# A nanobody against a SnoaL-like protein, mutation by mutation

The target is a SnoaL-like protein from the bacterial family Alcaligenaceae. The site is a mostly helical surface with adjoining loops, where hydrophobic side chains lie among charged ones.

Target sequence: MSESVSPQERYKMIARWFEQLTLKSLDTIDTIYSPSAAFSDPFNDVVGIDRVKAVYAHMFATLDNPRFVLDRILTEDMSAFVLWTFEFQLSGQSHRIAGVTHFELDDHGLVTLHRDYWDAAKQVYEKVPLLGPVLRWLRKRMSA

Starting nanobody (VHH): EVQLVESGGGLVQAGGSLRLSCVASGIKFSKNNGAWYRQPPGNERDWVATIRGDLTSSADSVKGRFTVSRDNAKNTLYLQMNSLEPEDTATYYCWDTKNDIWGQGTLVTVSS

Predicted starting complex, target first:
């Protein structure tokens, strides 16, 4: 990343990439993530850009109309916390998950750490009447 | 029942090409999303490429060399593999996302 771009401006560029994300635009993931990036969320814990790309490819393969709405970006030097809402449809039903992502950038402005935080218990339990089989099915569907 | 059958694997020299096929029964790829994964010997299964509608994406390690496509009339998912390298040696699997069904795999061996 050029030294002329501030981390705050870089995170705005990253946010736009996520808000415009499609299966095709994943081809540009190397403009966002370091080759050795670490990625974790409630369903995935992977290292390496191909495995990160696989997480997003899996999302587009298993969910209908998945999209991120970024609510707020809080930046401190090379670190950021991004508040978002993730919307999607599954089996004809609309779903919404609110969460936060912790990002870290390297000196080139590439993401080296992506860690998602969201309340799986509250947001899953309240939207699903049968816990065991549905939770296992959803976890399997969301895992890459 | 839903079944996926991969074919087209084999032994090929580095720089060569292969086209893998995945024929489905019990489902229609035109209504489902498809993906290719591979498992190198002694390693975990890795994502290779995904197709949804007219959109595709592939792992950066194979981008520009591998192309996923679909023939709805034949209910078949394809993986065109060009400029093969020894690191592409793996068992290649077709995956149907809706039913979470995997094929049995087809072995690709790339010799140096």
């Amino acid at each position: 990343m050029s030294e002329s771009v501030s981390p705050q401006e870089r995170y705005k560029m990253i946010a736009r990439w996520f808000e415009q994300l499609t299966l095709k635009s994943l081809d540009t993931i190397d403009t966002i993530y370091s080759p050795s990036a670490a990625f974790s969320d409630p369903f995935n814990d992977v290292v390496g850009i191909d495995r990160v790309k696989a997480v997003y490819a899996h999302m587009f393969a298993t969910l209908d109309n998945p999209r991120f709405v970024l609510d707020r970006i809080l930046t401190e030097d090379m670190s950021a916390f991004v508040l978002w809402t993730f919307e999607f449809q599954l089996s004809g039903q609309s779903h919404r998950i609110a969460g936060v992502t912790h990002f870290e950038l390297d000196d080139h402005g590439l993401v080296t750490l992506h860690r998602d935080y969201w309340d799986a218990a509250k947001q899953v339990y309240e939207k699903v009447p049968l816990l065991g089989p549905v939770l296992r099915w959803l976890r399997k569907r969301m895992s890459a | 029942e839903v079944q996926l059958v991969e074919s087209g694997g084999g032994l090929v020299q580095a720089g060569g090409s292969l086209r893998l096929s995945c024929v489905a029964s019990g489902i229609k790829f035109s209504k489902n999303n498809g993906a290719w994964y591979r498992q190198p010997p002694g390693n975990e299964r890795d994502w290779v490429a995904t197709i949804r509608g007219d959109l595709t994406s592939s792992a950066d390690s194979v981008k520009g060399r591998f192309t996923v496509s679909r023939d709805n009339a034949k209910n078949t998912l394809y993986l065109q593999m060009n400029s093969l390298e020894p690191e592409d040696t793996a068992t290649y699997y077709c995956w149907d996302t809706k039913n979470d069904i995997w094929g049995q795999g087809t072995l690709v061996t790339v010799s140096s």

Every structure here is a model of target and binder together, and every outcome is a prediction from it, with nothing measured. Residues are numbered sequentially along each chain, without an antibody numbering scheme.

At the start, the binder's CDR2 gathers around target L23 and reaches target D64 through R52. CDR1 and CDR3 meet the helix end around target A61. The framework also takes part: W47 rests on target K53, A54 and A57, while D46 and D60 form salt bridges with target R51 and K53, respectively. Each mutation is made in the working design, meaning the best so far, and compared with it.

## CDR2 and the surface around target L23 and K53

The first design carries T50Y, replacing a CDR2 threonine that lies against target L23. It ranks worse than the starting nanobody, which remains the working design. The model finds no reliable placement for the binder, so there are no new contacts to read. The tyrosine ring may need more room than this spot offers.

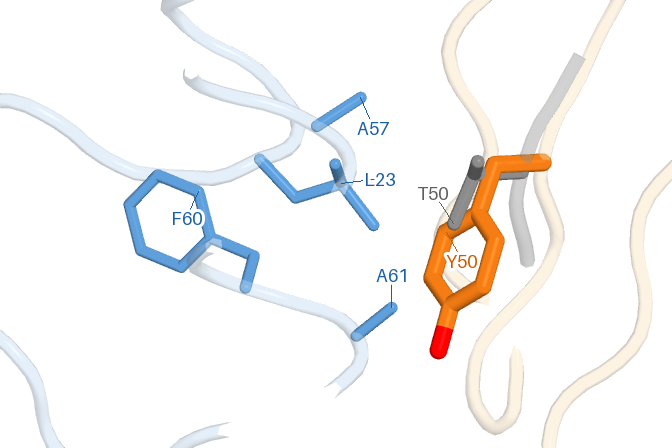
Binder mutation T50Y with target L23, A57, F60 and A61, showing the old side chain in gray, the new one in orange and target residues in blue. Only one of the repeated predictions is pictured each time, with dashes for its possible hydrogen bonds; the text counts only contacts that most of the models share.

Next door, I51F changes an isoleucine that only grazes target L23. The ranking hardly moves, and I51 stays. Phenylalanine makes the same marginal contact, suggesting that its extra hydrophobic surface never reaches the interface.

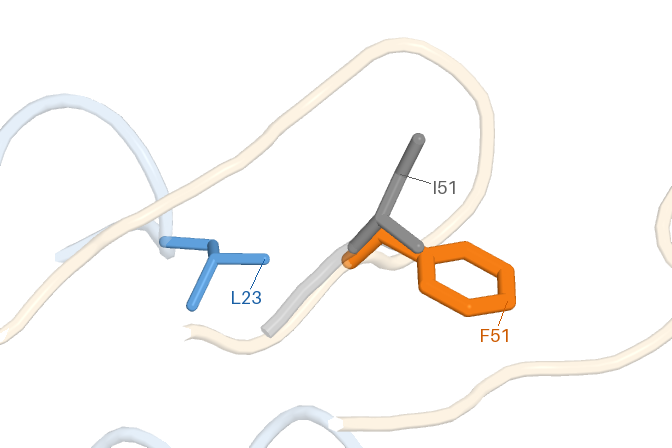
Binder mutation I51F beside target L23.

S58D alters a CDR2 serine whose backbone hydrogen-bonds to target K53. This design ranks lower and is set aside. Its binding geometry is uncertain, but charge is a plausible cause: target D27 is nearby, and binder D60 already sits close to the acidic target residues D30 and D50.

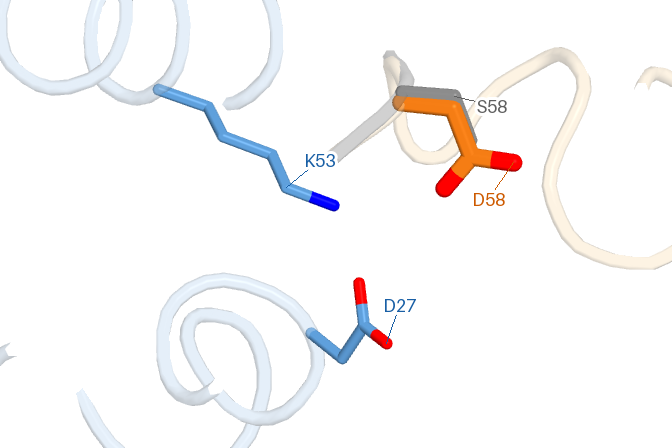
Binder mutation S58D with target D27 and K53.

## CDR3 and CDR1 near the helix end

In CDR3, K98L replaces a lysine that has no consistent contact with the target. The result ranks worse, so the lysine is retained. No dependable pose emerges, and the contacts do not explain the loss. A residue without a direct partner is not necessarily free to change.

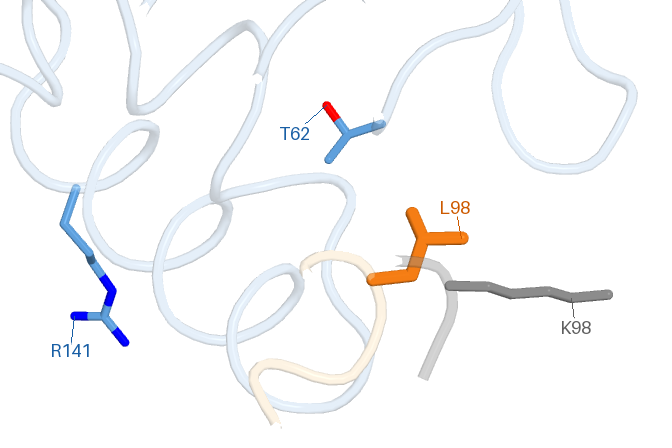
Binder mutation K98L with target T62 and R141.

N33G removes a CDR1 side chain from a position that hydrogen-bonds to the backbone of target A61. The design ranks better and becomes the working design. Glycine makes no steady contact of its own, but binder R52 gains a hydrogen bond to the backbone of that same alanine. Removing the asparagine may let the arginine settle more closely against the helix end, where backbone carbonyls are often free to accept hydrogen bonds.

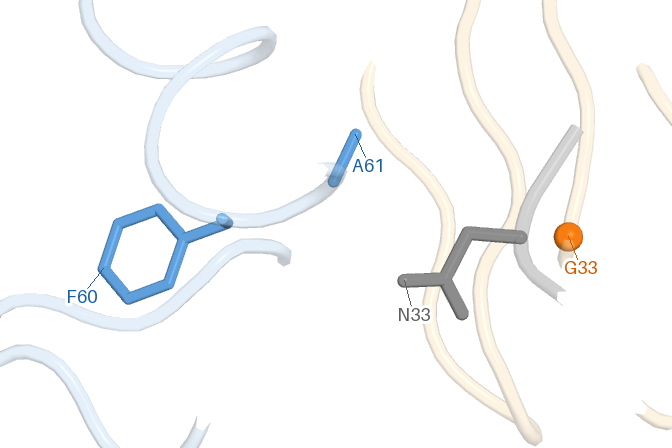
Binder mutation N33G with target F60 and A61.

## CDR2 along target L23 to D27

With G33 in place, L55E puts a carboxylate where a CDR2 leucine leans on target L23. It ranks about level with the working design and is not kept. The glutamate lies against target L23 and K24 and hydrogen-bonds to their backbone. These polar contacts may only repay the cost of pulling a charged group partly out of water.

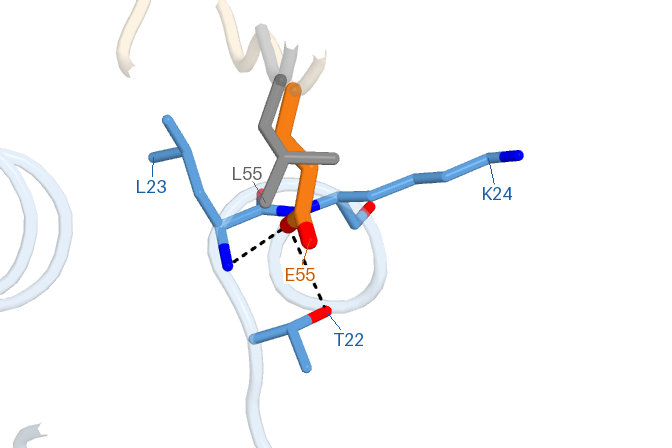
Binder mutation L55E with target T22, L23 and K24.

T56A shortens a CDR2 threonine that just brushes target L23, K24 and D27. This design ranks higher, and the working design now carries N33G/T56A. Alanine brushes the same residues just as lightly, so the contacts offer no explanation. An effect on the loop's preferred shape is one possibility.

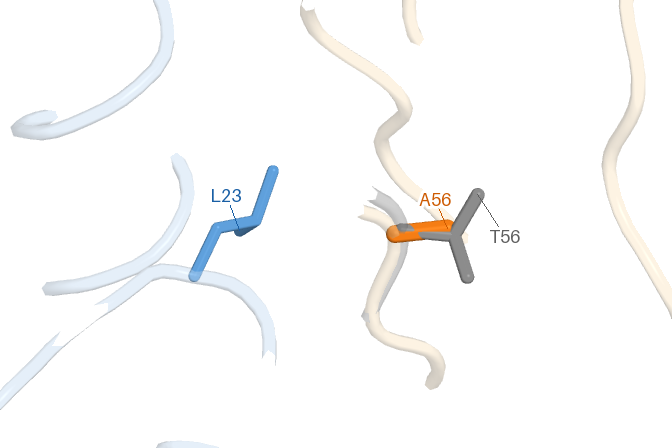
Binder mutation T56A near target L23.

In this working design, binder S57 touches target L23 and hydrogen-bonds to target D27, and S57A removes its hydroxyl. The ranking is essentially unchanged, so serine stays. The alanine contacts target L23 and L26, while the bond to D27 disappears and binder T50 loses its packing against target L23. The added hydrophobic contact seems to balance those losses.

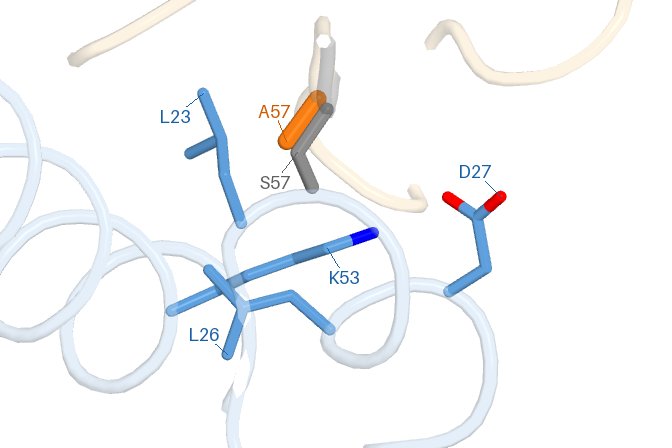
Binder mutation S57A with target L23, L26, D27 and K53.

## The loops around target A61

T97A trims a CDR3 threonine that now rests against target H58, A61 and T62. The design ranks far better, making N33G/T56A/T97A the working design. Alanine still contacts target A61 and T62, and binder W95 gains packing against both. The branched threonine probably holds the tryptophan away from the helix, whereas a methyl group lets the ring approach. As with N33G, the new contacts belong to a neighbor of the mutated residue.

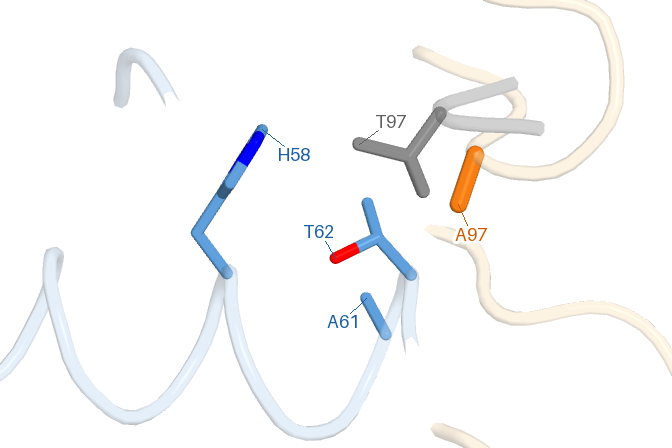
Binder mutation T97A with target H58, A61 and T62.

G33N returns asparagine to CDR1, where the glycine only skims target A61. It ranks lower, and glycine is kept. The asparagine packs against target A61 and recovers its hydrogen bond to that backbone, but binder R52 loses both kinds of contact with the alanine. A salt bridge that the working design makes between framework E44 and target R51 also goes. This supports the idea that binder N33 and R52 compete for one spot, with the arginine the more useful occupant.

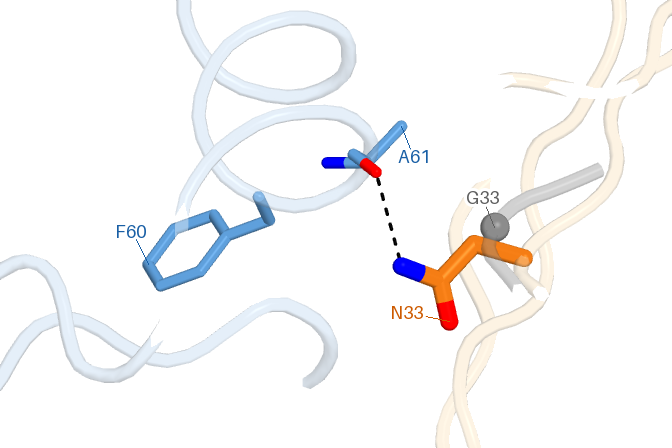
Binder mutation G33N with target F60 and A61.

G33Y places an aromatic ring at the same position, at the edge of contact with target A61. This design ranks far worse and is dropped. The binder cannot be placed with confidence. Taken together, glycine, asparagine and tyrosine suggest a tight space in which the penalty grows with side-chain size.

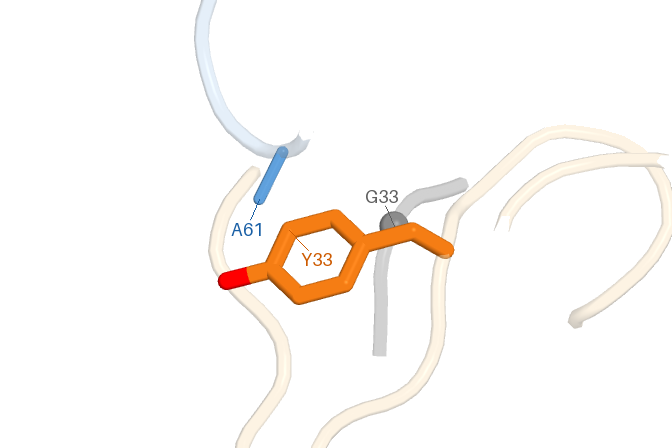
Binder mutation G33Y beside target A61.

## CDR2 between target L23 and D50

S57A is tried again, now with A97 present, on a serine that still contacts target L23 and hydrogen-bonds to target D27. Once more it ranks about the same and is not adopted. Alanine again trades the polar bond for contact with target L26. The bridge from binder E44 to target R51 is lost without evident cost, so that bridge probably contributes little.

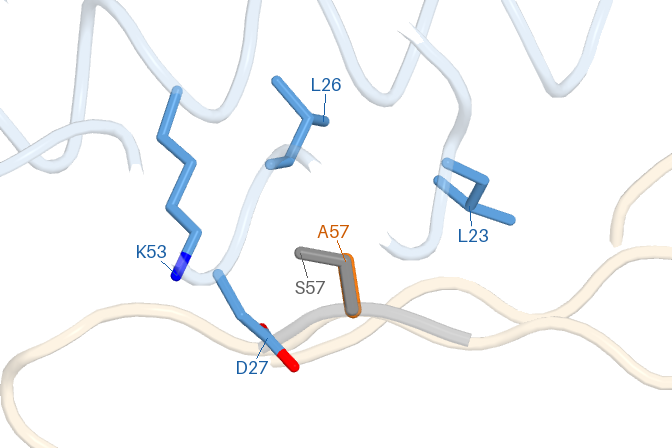
Binder mutation S57A among target L23, L26, D27 and K53.

S57H swaps the same serine, between target L23 and D27, for histidine. The design ranks far lower, leaving the working design as it is. No convincing bound arrangement is found. The rigid imidazole ring is probably too large for the space that serine and alanine occupy.

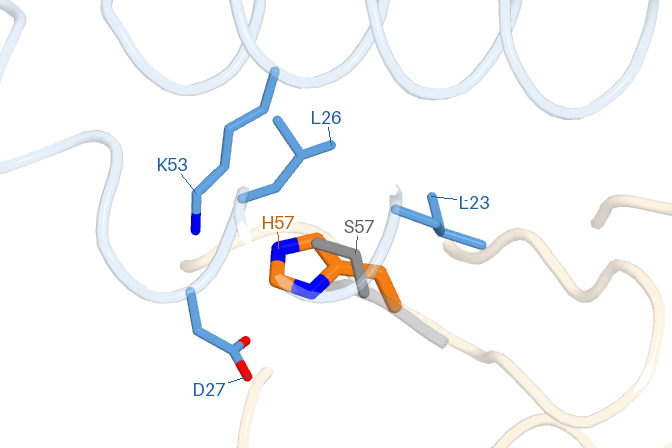
Binder mutation S57H with target L23, L26, D27 and K53.

S58I puts a branched hydrophobic side chain on the residue whose backbone bonds to target K53. It ranks neither higher nor lower to any clear degree, and serine remains. The backbone hydrogen bond survives, while the dispensable-looking bridge from binder E44 goes. Isoleucine finds no new partner, which suggests that the side chain points away from the target.

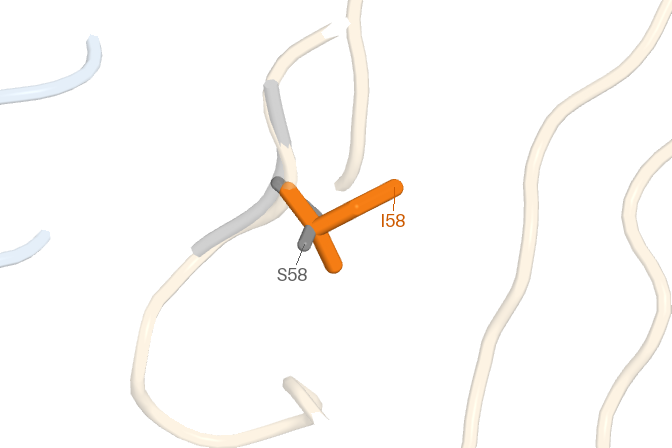
Binder mutation S58I, with no target residue close enough to be drawn.

S58T keeps the hydroxyl and adds a methyl group to this same backbone partner of target K53. The two designs rank alike, so it is not carried forward. The bond to K53 persists. Elsewhere, binder G33 gains a backbone-to-backbone hydrogen bond with target A61 as binder R52 loses its contacts there, apparently an even exchange. Since threonine and isoleucine are both tolerated, the earlier S58D result more likely reflects charge than bulk, although it comes from a different working design.

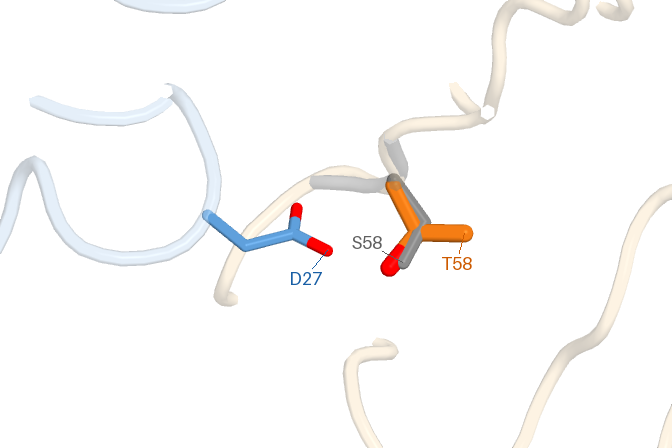
Binder mutation S58T near target D27.

T50G strips away the threonine side chain that sits against target L23. This design ranks far worse, and T50 stays. Glycine scarcely reaches the leucine. The binder's E44 bridge is lost too, but that also happens in designs that hold their rank. Likelier causes are a gap in the packing or a more flexible backbone. With tyrosine also ranking lower, the position seems to need a side chain of modest size.

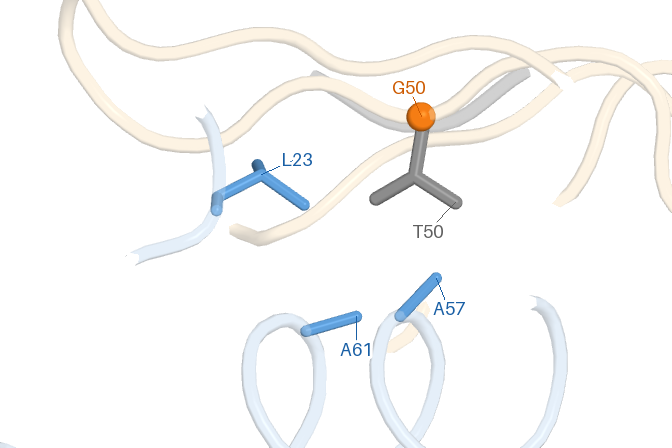
Binder mutation T50G with target L23, A57 and A61.

At the end of CDR2, A59R replaces an alanine in faint contact with target D50 and K53. The ranking holds steady, and alanine is retained. Arginine lies against target D50 and forms a salt bridge with it, while binder E44 loses its bridge and binder R52 its packing on target A61. An exposed ion pair competes with water, so any gain may be small enough for these losses to cancel.

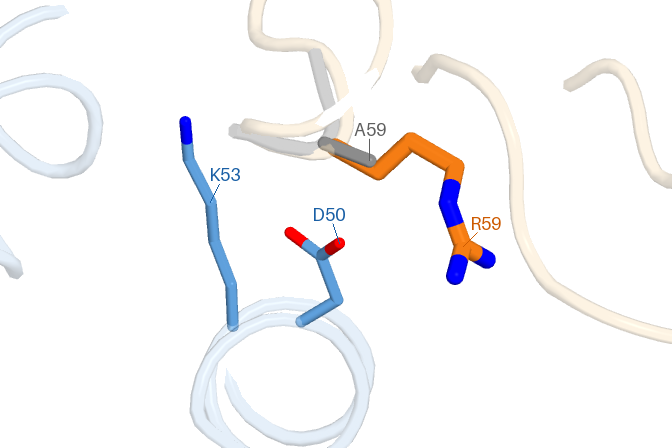
Binder mutation A59R with target D50 and K53.

S57V introduces a small branched side chain in place of the serine that contacts target L23 and D27. It ranks on a par with the working design and is not taken up. Like alanine, valine touches target L23 and L26 and gives up the hydrogen bond, and the binder's E44 bridge is again absent. Size appears to matter more here than polarity.

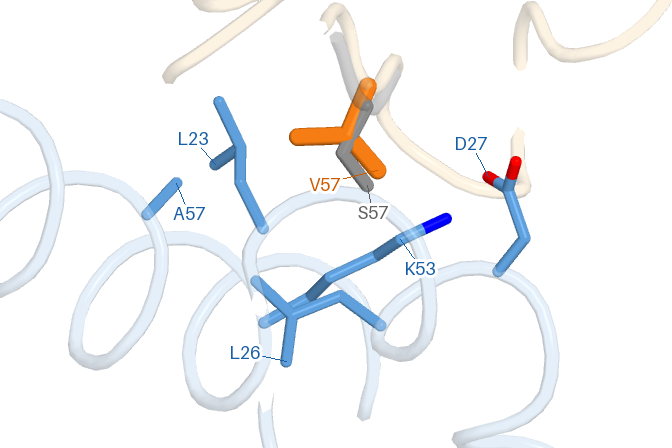
Binder mutation S57V with target L23, L26, D27, K53 and A57.

## The interface as a whole

The best design carries N33G/T56A/T97A. It ranks far better than the starting nanobody, and its interface is predicted with confidence.

Final sequence: EVQLVESGGGLVQAGGSLRLSCVASGIKFSKNGGAWYRQPPGNERDWVATIRGDLASSADSVKGRFTVSRDNAKNTLYLQMNSLEPEDTATYYCWDAKNDIWGQGTLVTVSS

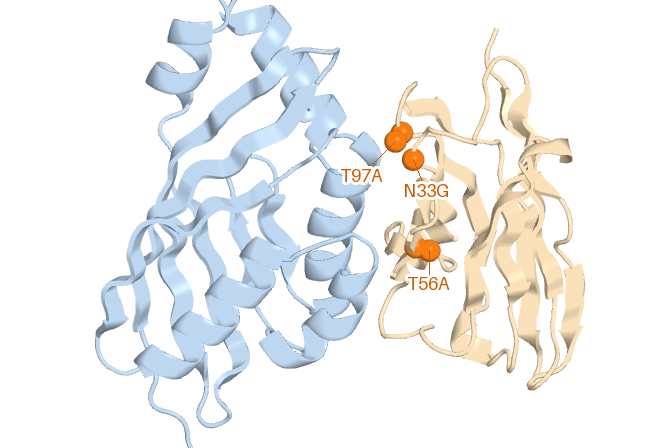
The final complex, with the target in pale blue, the binder in pale orange and the side chains that differ from the start as orange spheres.

The predictions favor a binder that fits closely against the helix end at target A61. Binder R52 hydrogen-bonds to the backbone of target F60, A61 and L63 and pairs with target D64, while binder W95 covers target H58, A61 and T62. These large residues appear to do best with small neighbors, glycine at 33 and alanine at 97. Alanine is also favored at binder position 56, for reasons the contacts do not reveal.

Target L23 is held by binder positions 50, 55 and 57. Threonine is preferred at 50, leucine or glutamate serves at 55, and serine, alanine or valine fits at 57. Binder position 58 meets target K53 through its backbone and accepts serine, threonine or isoleucine. In the framework, W47 lies on target K53, A54 and A57, while D46, D60, S61 and K63 make polar contacts with target R51, K53, D50 and D27. Like R52 and W95, these residues are never mutated, so their roles rest on modeled contacts alone.

The predictions argue against rings at binder positions 33, 50 and 57, glycine at 50, aspartate at 58 and leucine in place of K98. Added polar contacts at 55 and 59 bring no clear benefit. What they favor on this surface is keeping the packing around target L23 and leaving the binder's arginine and tryptophan room to reach the helix end.